# Designing a minibinder against the regulator CynR

The binder covers a mostly helical surface of CynR, an HTH-type transcriptional regulator from Enterobacterales. Aromatic and aliphatic side chains form the middle of this patch, with charged groups and a short loop around the rim.

Target sequence: MLSRHINYFLAVAEHGSFTRAASVLHVSQPALSQQIRQLEESLGVPLFDRSGRTIRLTDAGEVWRQYASRALQELGGG

Starting binder, 82 residues: MEEGEEETEEERERRRRAKVQAALSFAALRHGYDIREARRIRRLLRRGDRRRAARLVRRMFRRGRSELAKDMKRHALRLIAQ

This is the structural model for those sequences.
């Protein structure tokens, strides 16, 4: 089973929006954003690039998405 | 001849290190490995010590039995060897 952080990460990556991901996850946007920042801080590498008008994945974020998708697929296959 | 394109070698190295950190940190979170090892490996890569970094990657994944863990290990080692 994936951790809460991996699930939150995937939702933000999928929707390209903290607000939309928070709605889908049924949590507040401030709570989701804080959890993602705490995740990035604990990893020592940012996963999202927030500098533009839209949320984009960093290089690290793209690697994370690939492995998170693989991990999710393993659960479904399983 | 040149068009806006090319990363400097320094930028390429930095991107490579970020990708290694991402793979190792995901593995640590997913499989309960020690995230501090991922940070040590990144520090070694910054110093150019690829041989020791690769050794620590192998150590970090020594108990990794799933195909996902094996793929993450190989991915990190491939990036380090570049």
């Amino acid at each position: 089973m994936l951790s809460r952080h991996i699930n939150y990460f995937l939702a933000v990556a999928e929707h390209g929006s903290f607000t939309r991901a928070a709605s889908v996850l049924h949590v507040s946007q401030p709570a989701l954003s804080q959890q993602i920042r705490q995740l990035e801080e604990s990893l020592g590498v940012p996963l999202f690039d927030r500098s533009g008008r839209t949320i984009r994945l960093t290089d690290a974020g793209e690697v994370w998405r690939q492995y998170a998708s693989r991990a999710l697929q393993e659960l479904g296959g399983g | 001849m040149e068009e806006g394109e090319e990363e400097t070698e320094e930028e390429r190295e930095r991107r490579r290190r970020a990708k290694v950190q991402a793979a190792l940190s995901f593995a640590a979170l997913r499989h309960g490995y020690d995230i501090r090892e991922a940070r040590r490996i990144r520090r070694l890569l910054r110093r150019g010590d690829r041989r020791r970094a690769a050794r620590l990657v192998r150590r970090m994944f020594r108990r990794g039995r799933s195909e996902l863990a094996k793929d993450m290990k190989r991915h990190a080692l491939r990036l380090i060897a570049q």

Binder helix 1 lies across target I6, L43, V63 and W64. Helix 2 reaches target S42 and G44, and helix 4 sits against target Y67 and R70.

All structures and outcomes here come from computed predictions, not measurements. Each design is compared with its parent, the best binder so far.

## 1. R15→H + L68→S

R15→H + L68→S in the binder is predicted to weaken binding. H15 replaces a salt bridge to target D59 with a hydrogen bond and packing. Binder L68 rests against target Y67, R70, A71 and E74, whereas the small serine only grazes E74. Either lost charge pairing or lost nonpolar cover could be responsible, and the parent stays.

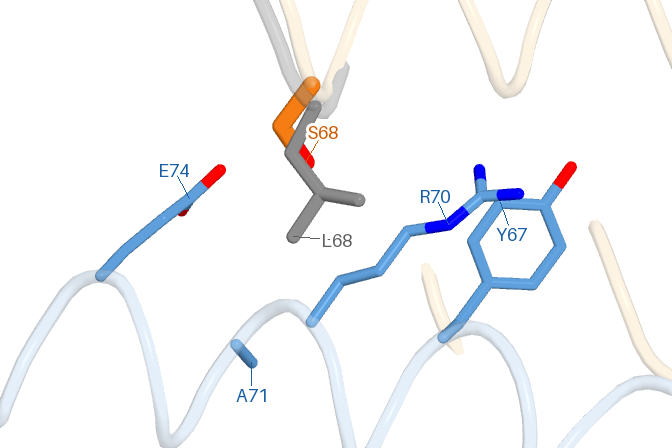
Binder L68→S beside target Y67, R70, A71 and E74, with the old side chain gray, the new one orange and target residues blue. Throughout, dashed lines are the polar contacts of just the one model drawn; only those that persist from model to model count as bonds in the text.

## 2. A22→T + R39→Y

For the binder carrying A22→T + R39→Y, predicted association is strongly disfavored relative to the parent. Binder A22 normally nestles against target A60 and V63, where a branched threonine may not fit, while binder R39 hydrogen-bonds to the backbone of target S42. The variant cannot be placed reliably, so the cause is unresolved. Neither swap is kept.

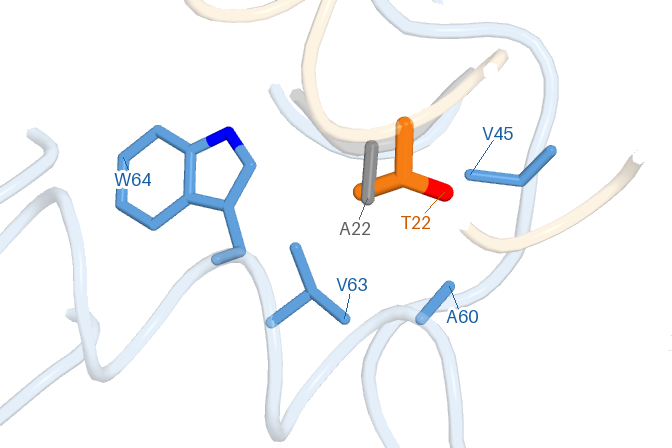
Binder A22→T among target V45, A60, V63 and W64.

## 3. L29→E + L68→M

The binder is modified through L29→E + L68→M, and its predicted affinity rises. E29 keeps leucine's packing against target I6 and W64, adds H5, and hydrogen-bonds to S3 and H5. Glutamate plausibly suits this boundary because its stem is nonpolar and its tip accepts hydrogen bonds.

Binder M68 covers target Y67, R70 and A71 but gives up E74, and binder R30 now leans on target L2 and I6. This comparison cannot divide the credit, and both swaps enter the new parent.

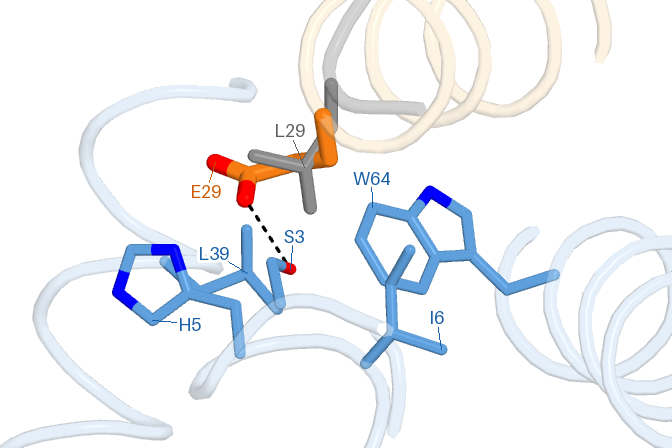
Binder L29→E near target S3, H5, I6 and W64.

## 4. K19→R + F26→W

In binder helix 1, K19→R + F26→W is expected to weaken binding greatly. The parent's K19 lies along target D59 and V63, and its F26 sits among target I6, W64, Y67 and A68. Tryptophan may overfill that pocket, but with no trustworthy placement the arginine is also suspect. Both are dropped.

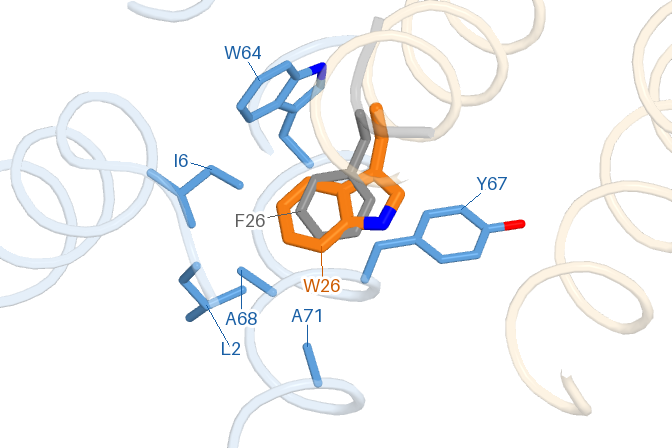
Binder F26→W among target I6, W64, Y67 and A68.

## 5. K19→R + Q21→R

With K19→R + Q21→R, the binder's modelled association is far less favorable than the parent's. R19 keeps target V63 but loses D59. Binder Q21 only brushes target L43 in this parent, while R21 hydrogen-bonds to the G44 backbone and meets V45. These modest changes do not explain so large a drop. The parent stands.

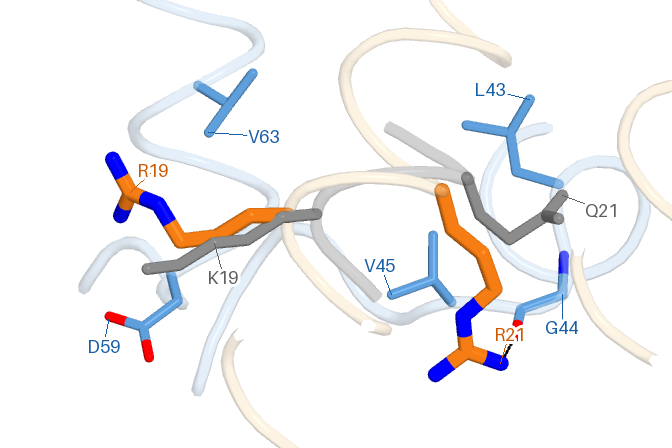
Binder K19→R + Q21→R with target L43, G44, V45, D59 and V63.

## 6. R39→F

The swap R39→F alters binder helix 2, and computed affinity rises. The arginine scarcely reaches target S42 in the parent, but phenylalanine lies against S42, L43 and G44, where a target helix turns into a loop. A flat, rigid ring probably covers this corner better than a flexible, charged chain. F39 is carried forward.

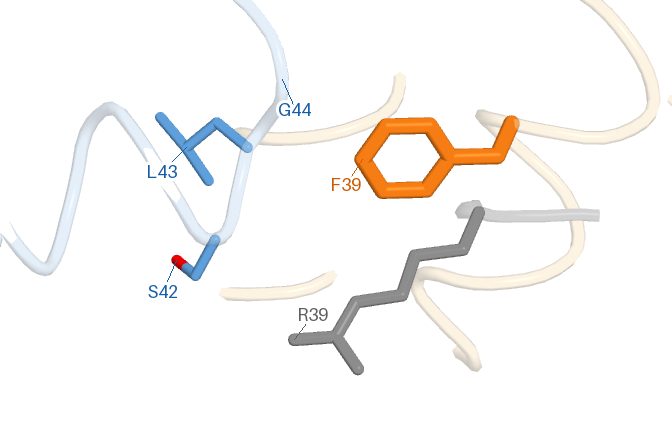
Binder R39→F beside target S42, L43 and G44.

## 7. R30→N

Near the target's N-terminus, R30→N in the binder is predicted to weaken binding. R30 hydrogen-bonds to the backbone of target M1 and lies along L2 and I6, while the shorter asparagine retains only I6. Binder E29 also loses its bond to target S3 and its packing against H5 and I6. Arginine thus seems to steady its neighbor, and it stays.

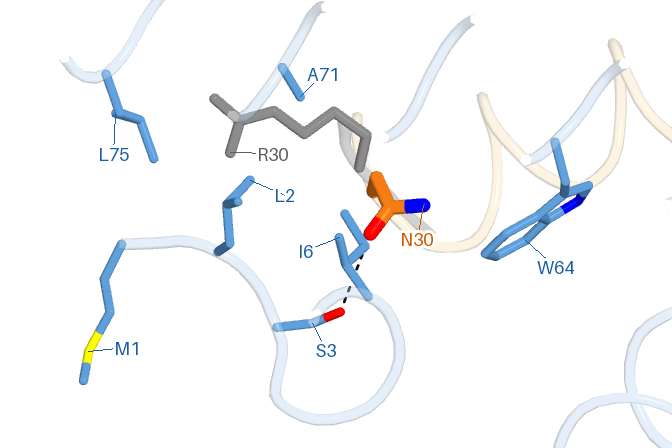
Binder R30→N near target M1, L2, S3 and I6.

## 8. M68→Q + D71→V

For the binder carrying M68→Q + D71→V, computed association is disfavored. Q68 keeps target A71 but loses Y67 and R70. Binder V71 cannot replace aspartate's salt bridge to target R70 and merely skims Y67. Either swap could loosen helix 4's hold, and neither is adopted.

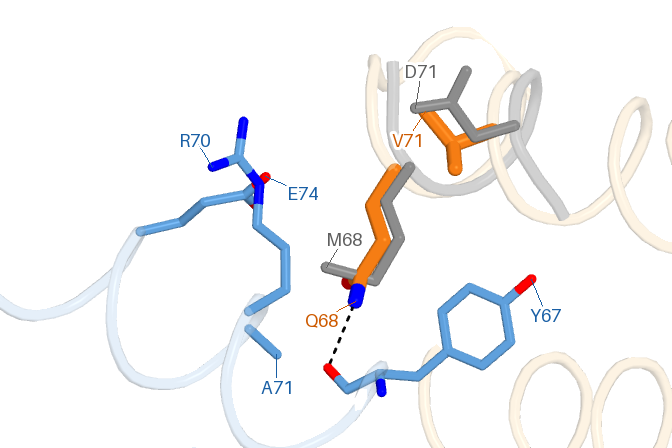
Binder M68→Q + D71→V facing target Y67, R70 and A71.

## 9. E29→R + D71→Q

Through E29→R + D71→Q, the binder's predicted affinity falls. R29 still hydrogen-bonds to target H5 and touches W64, but leaves S3 and I6 for target L39, S42 and L43. Binder R30 loses I6 as well, and Q71 trades the salt bridge to target R70 for a hydrogen bond. The shift away from the target's N-terminus is a plausible, unisolated cause. The parent remains.

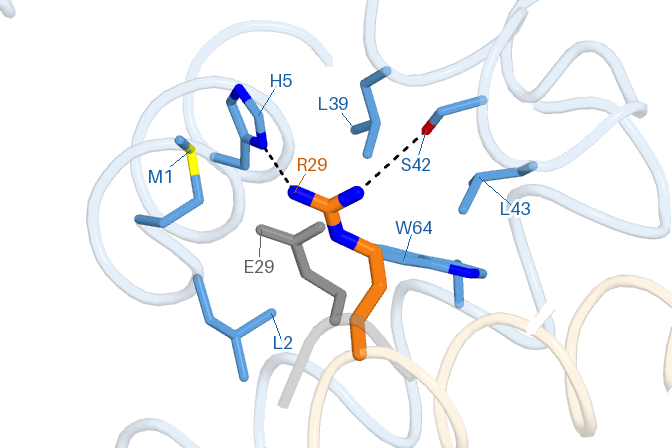
Binder E29→R among target H5, L39, S42, L43 and W64.

## 10. F26→A

At the center of the interface, F26→A in the binder is expected to weaken binding severely. A methyl group cannot span the space among target I6, W64, Y67 and A68, and no dependable bound arrangement emerges. This single swap suggests that the ring anchors the binder, and F26 is retained.

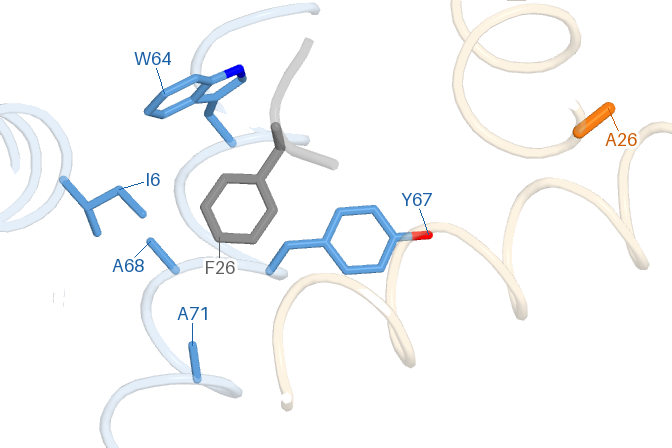
Binder F26→A, laid onto the parent's pose, with target I6, W64, Y67 and A68.

## 11. F39→I

With F39→I, the binder's modelled association is strongly disfavored. Isoleucine gives up the ring's packing on target S42, L43 and G44 for a glancing touch of S42, and binder K19 loses target D59. Both side chains are hydrophobic, so shape and reach appear to matter here. The parent keeps F39.

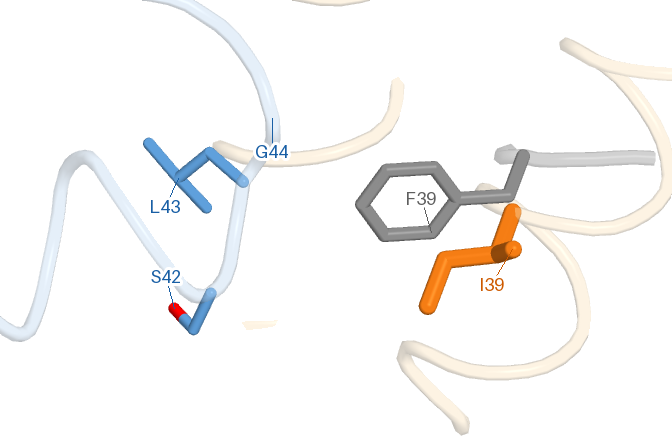
Binder F39→I beside target S42, L43 and G44.

## 12. F26→V

The binder is modified through F26→V, and its computed affinity falls steeply. Valine offers more nonpolar bulk than alanine, yet the binder's position is again uncertain. A short, branched chain probably cannot bridge target I6, W64, Y67 and A68 as phenylalanine does. The swap is discarded.

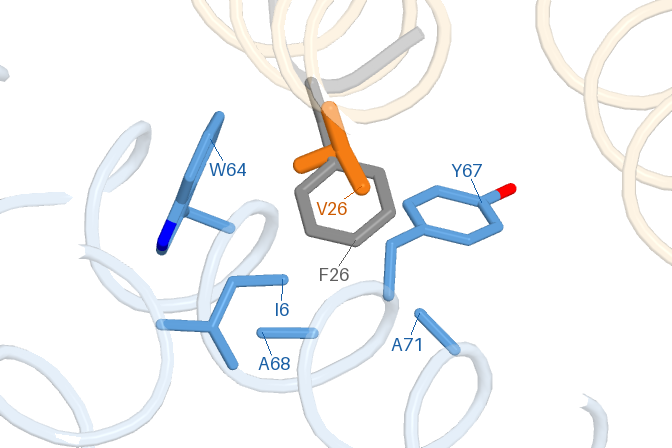
Binder F26→V among target I6, W64, Y67 and A68.

## 13. Q21→M

Beside the target's loop, Q21→M in the binder is predicted to weaken binding. In this parent, Q21 hydrogen-bonds to the backbone of target L43 and rests on V45. Methionine is similar in size but has no side-chain donor, and it only brushes L43. The lost bond and packing likely account for the decline, and Q21 stays.

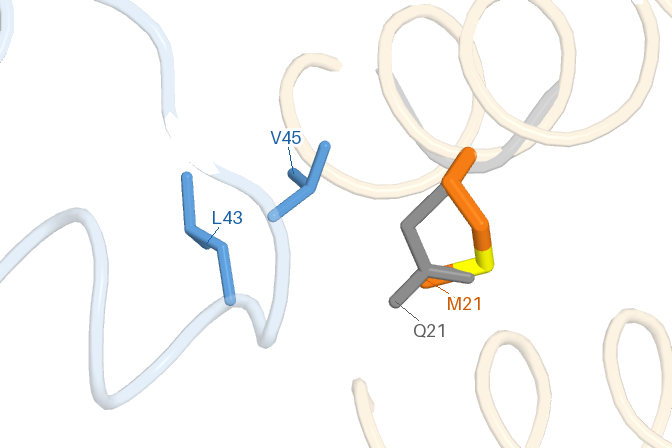
Binder Q21→M next to target L43 and V45.

## 14. M68→L + D71→S

For the binder carrying M68→L + D71→S, predicted association is on par with the parent's. Leucine covers target Y67, R70 and A71 as methionine does, and serine hydrogen-bonds to R70 in place of the salt bridge. A full charge at binder position 71 therefore looks dispensable in this setting. The parent is unchanged.

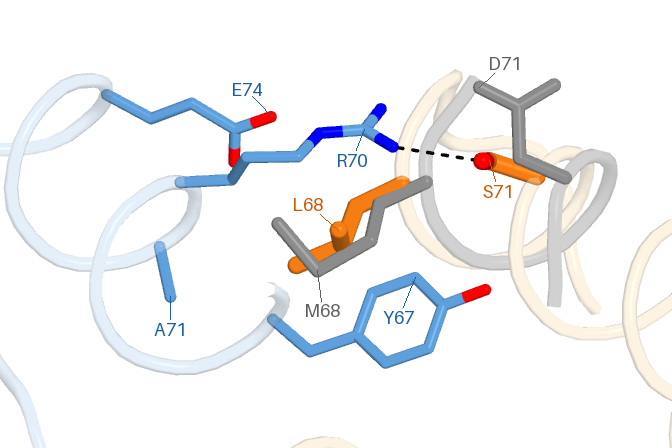
Binder M68→L + D71→S facing target Y67, R70 and A71.

## 15. A23→H + H75→Q

With A23→H + H75→Q, the binder's modelled affinity holds steady. A23 hardly meets target V63 and Y67, whereas H23 packs against both and hydrogen-bonds to Y67. Meanwhile, Q75 surrenders histidine's V63 contact and Y67 bond, and binder K19 loses V63. Gains on helix 1 may offset losses on helix 4. The pair is not carried forward.

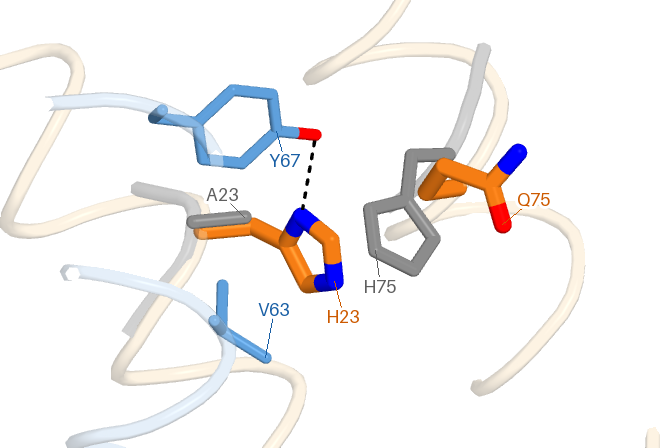
Binder A23→H + H75→Q around target V63 and Y67.

## 16. A22→K + E67→Q

In binder helices 1 and 4, A22→K + E67→Q is expected to weaken binding greatly. The modelled complex is too uncertain to read. In the parent, E67 only grazes target R70, while A22 sits close against target A60 and V63, so crowding by lysine is the likelier, though unproven, cause. Both swaps are dropped.

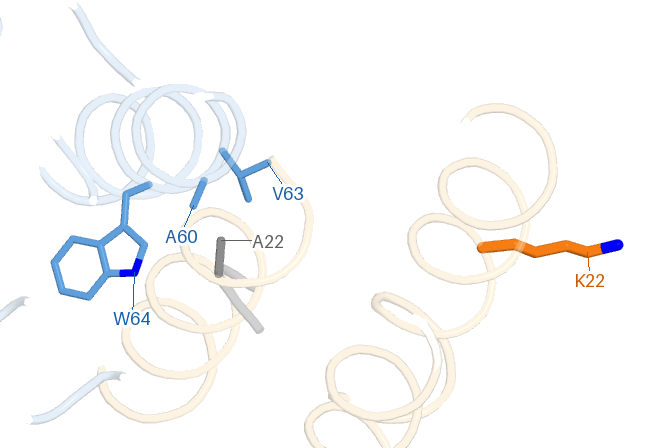
Binder A22→K, laid onto the parent's pose, with target A60, V63 and W64.

## 17. Q21→Y + M72→F

For the binder carrying Q21→Y + M72→F, computed association is heavily disfavored. Y21 preserves the bond to target L43 and packs against L43 and V45, while F72, like methionine, meets target Y67. Elsewhere, binder A23 gains Y67, but binder S25, F39 and M68 lose target L43, G44 and A71, respectively. The added bulk may shift how the whole binder sits. The parent stays.

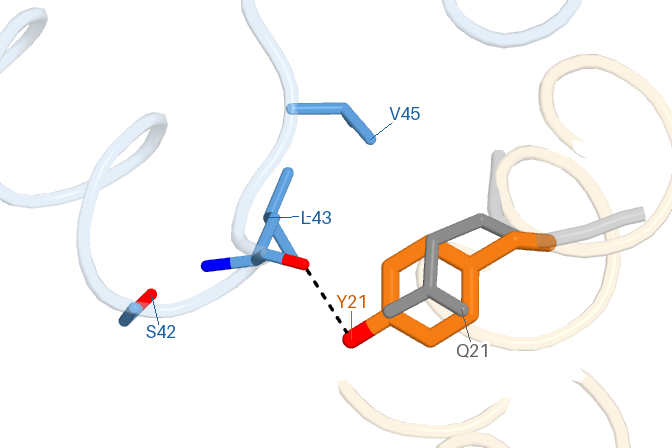
Binder Q21→Y near target S42, L43 and V45.

## 18. M68→L

The binder is modified through M68→L alone, and its predicted affinity holds steady. Both side chains cover target Y67, R70 and A71, and M68 remains. Because this reverses half of design 3 at no evident cost, L29→E probably supplies that earlier gain.

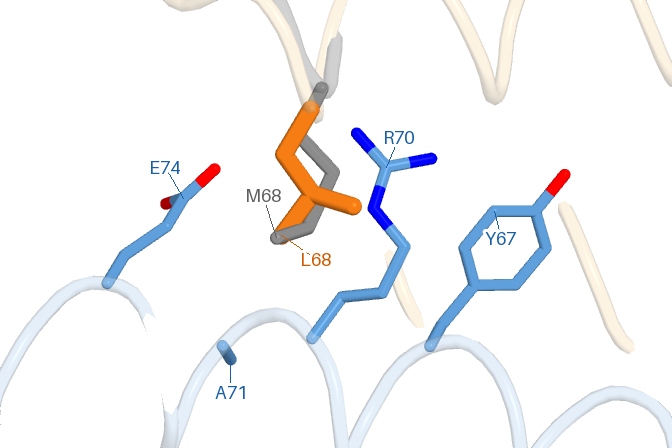
Binder M68→L against target Y67, R70 and A71.

## The final binder

The best overall is design 6, carrying L29→E + R39→F + L68→M. It is predicted to bind far better than the starting binder, with a confidently modelled interface.

Final sequence: MEEGEEETEEERERRRRAKVQAALSFAAERHGYDIREAFRIRRLLRRGDRRRAARLVRRMFRRGRSEMAKDMKRHALRLIAQ

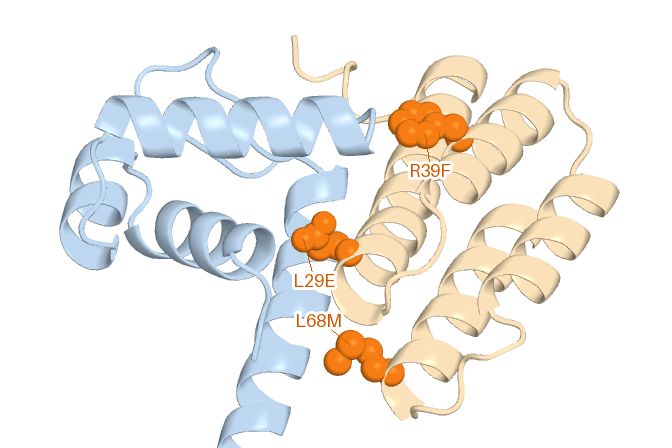
The final complex, with the target pale blue, the binder pale orange and the side chains that differ from the start as orange spheres.

## What this target wants

The predictions favor phenylalanine at binder position 26, beside target W64 and Y67, and at 39, over target S42 to G44. They also favor binder E29 and R30 toward the target's N-terminus, and Q21 as a donor to the target's L43 backbone. Binder position 68 accepts methionine or leucine, and 71 tolerates serine in place of aspartate opposite target R70.

They argue against smaller side chains at binder position 26, isoleucine at 39, asparagine at 30 and methionine at 21. Less certainly, because the evidence comes from paired swaps, they favor keeping binder R15, K19 and the tiny A22, and avoiding tryptophan at 26, arginine at 29, polar residues at 68 and added rings at 21 and 72.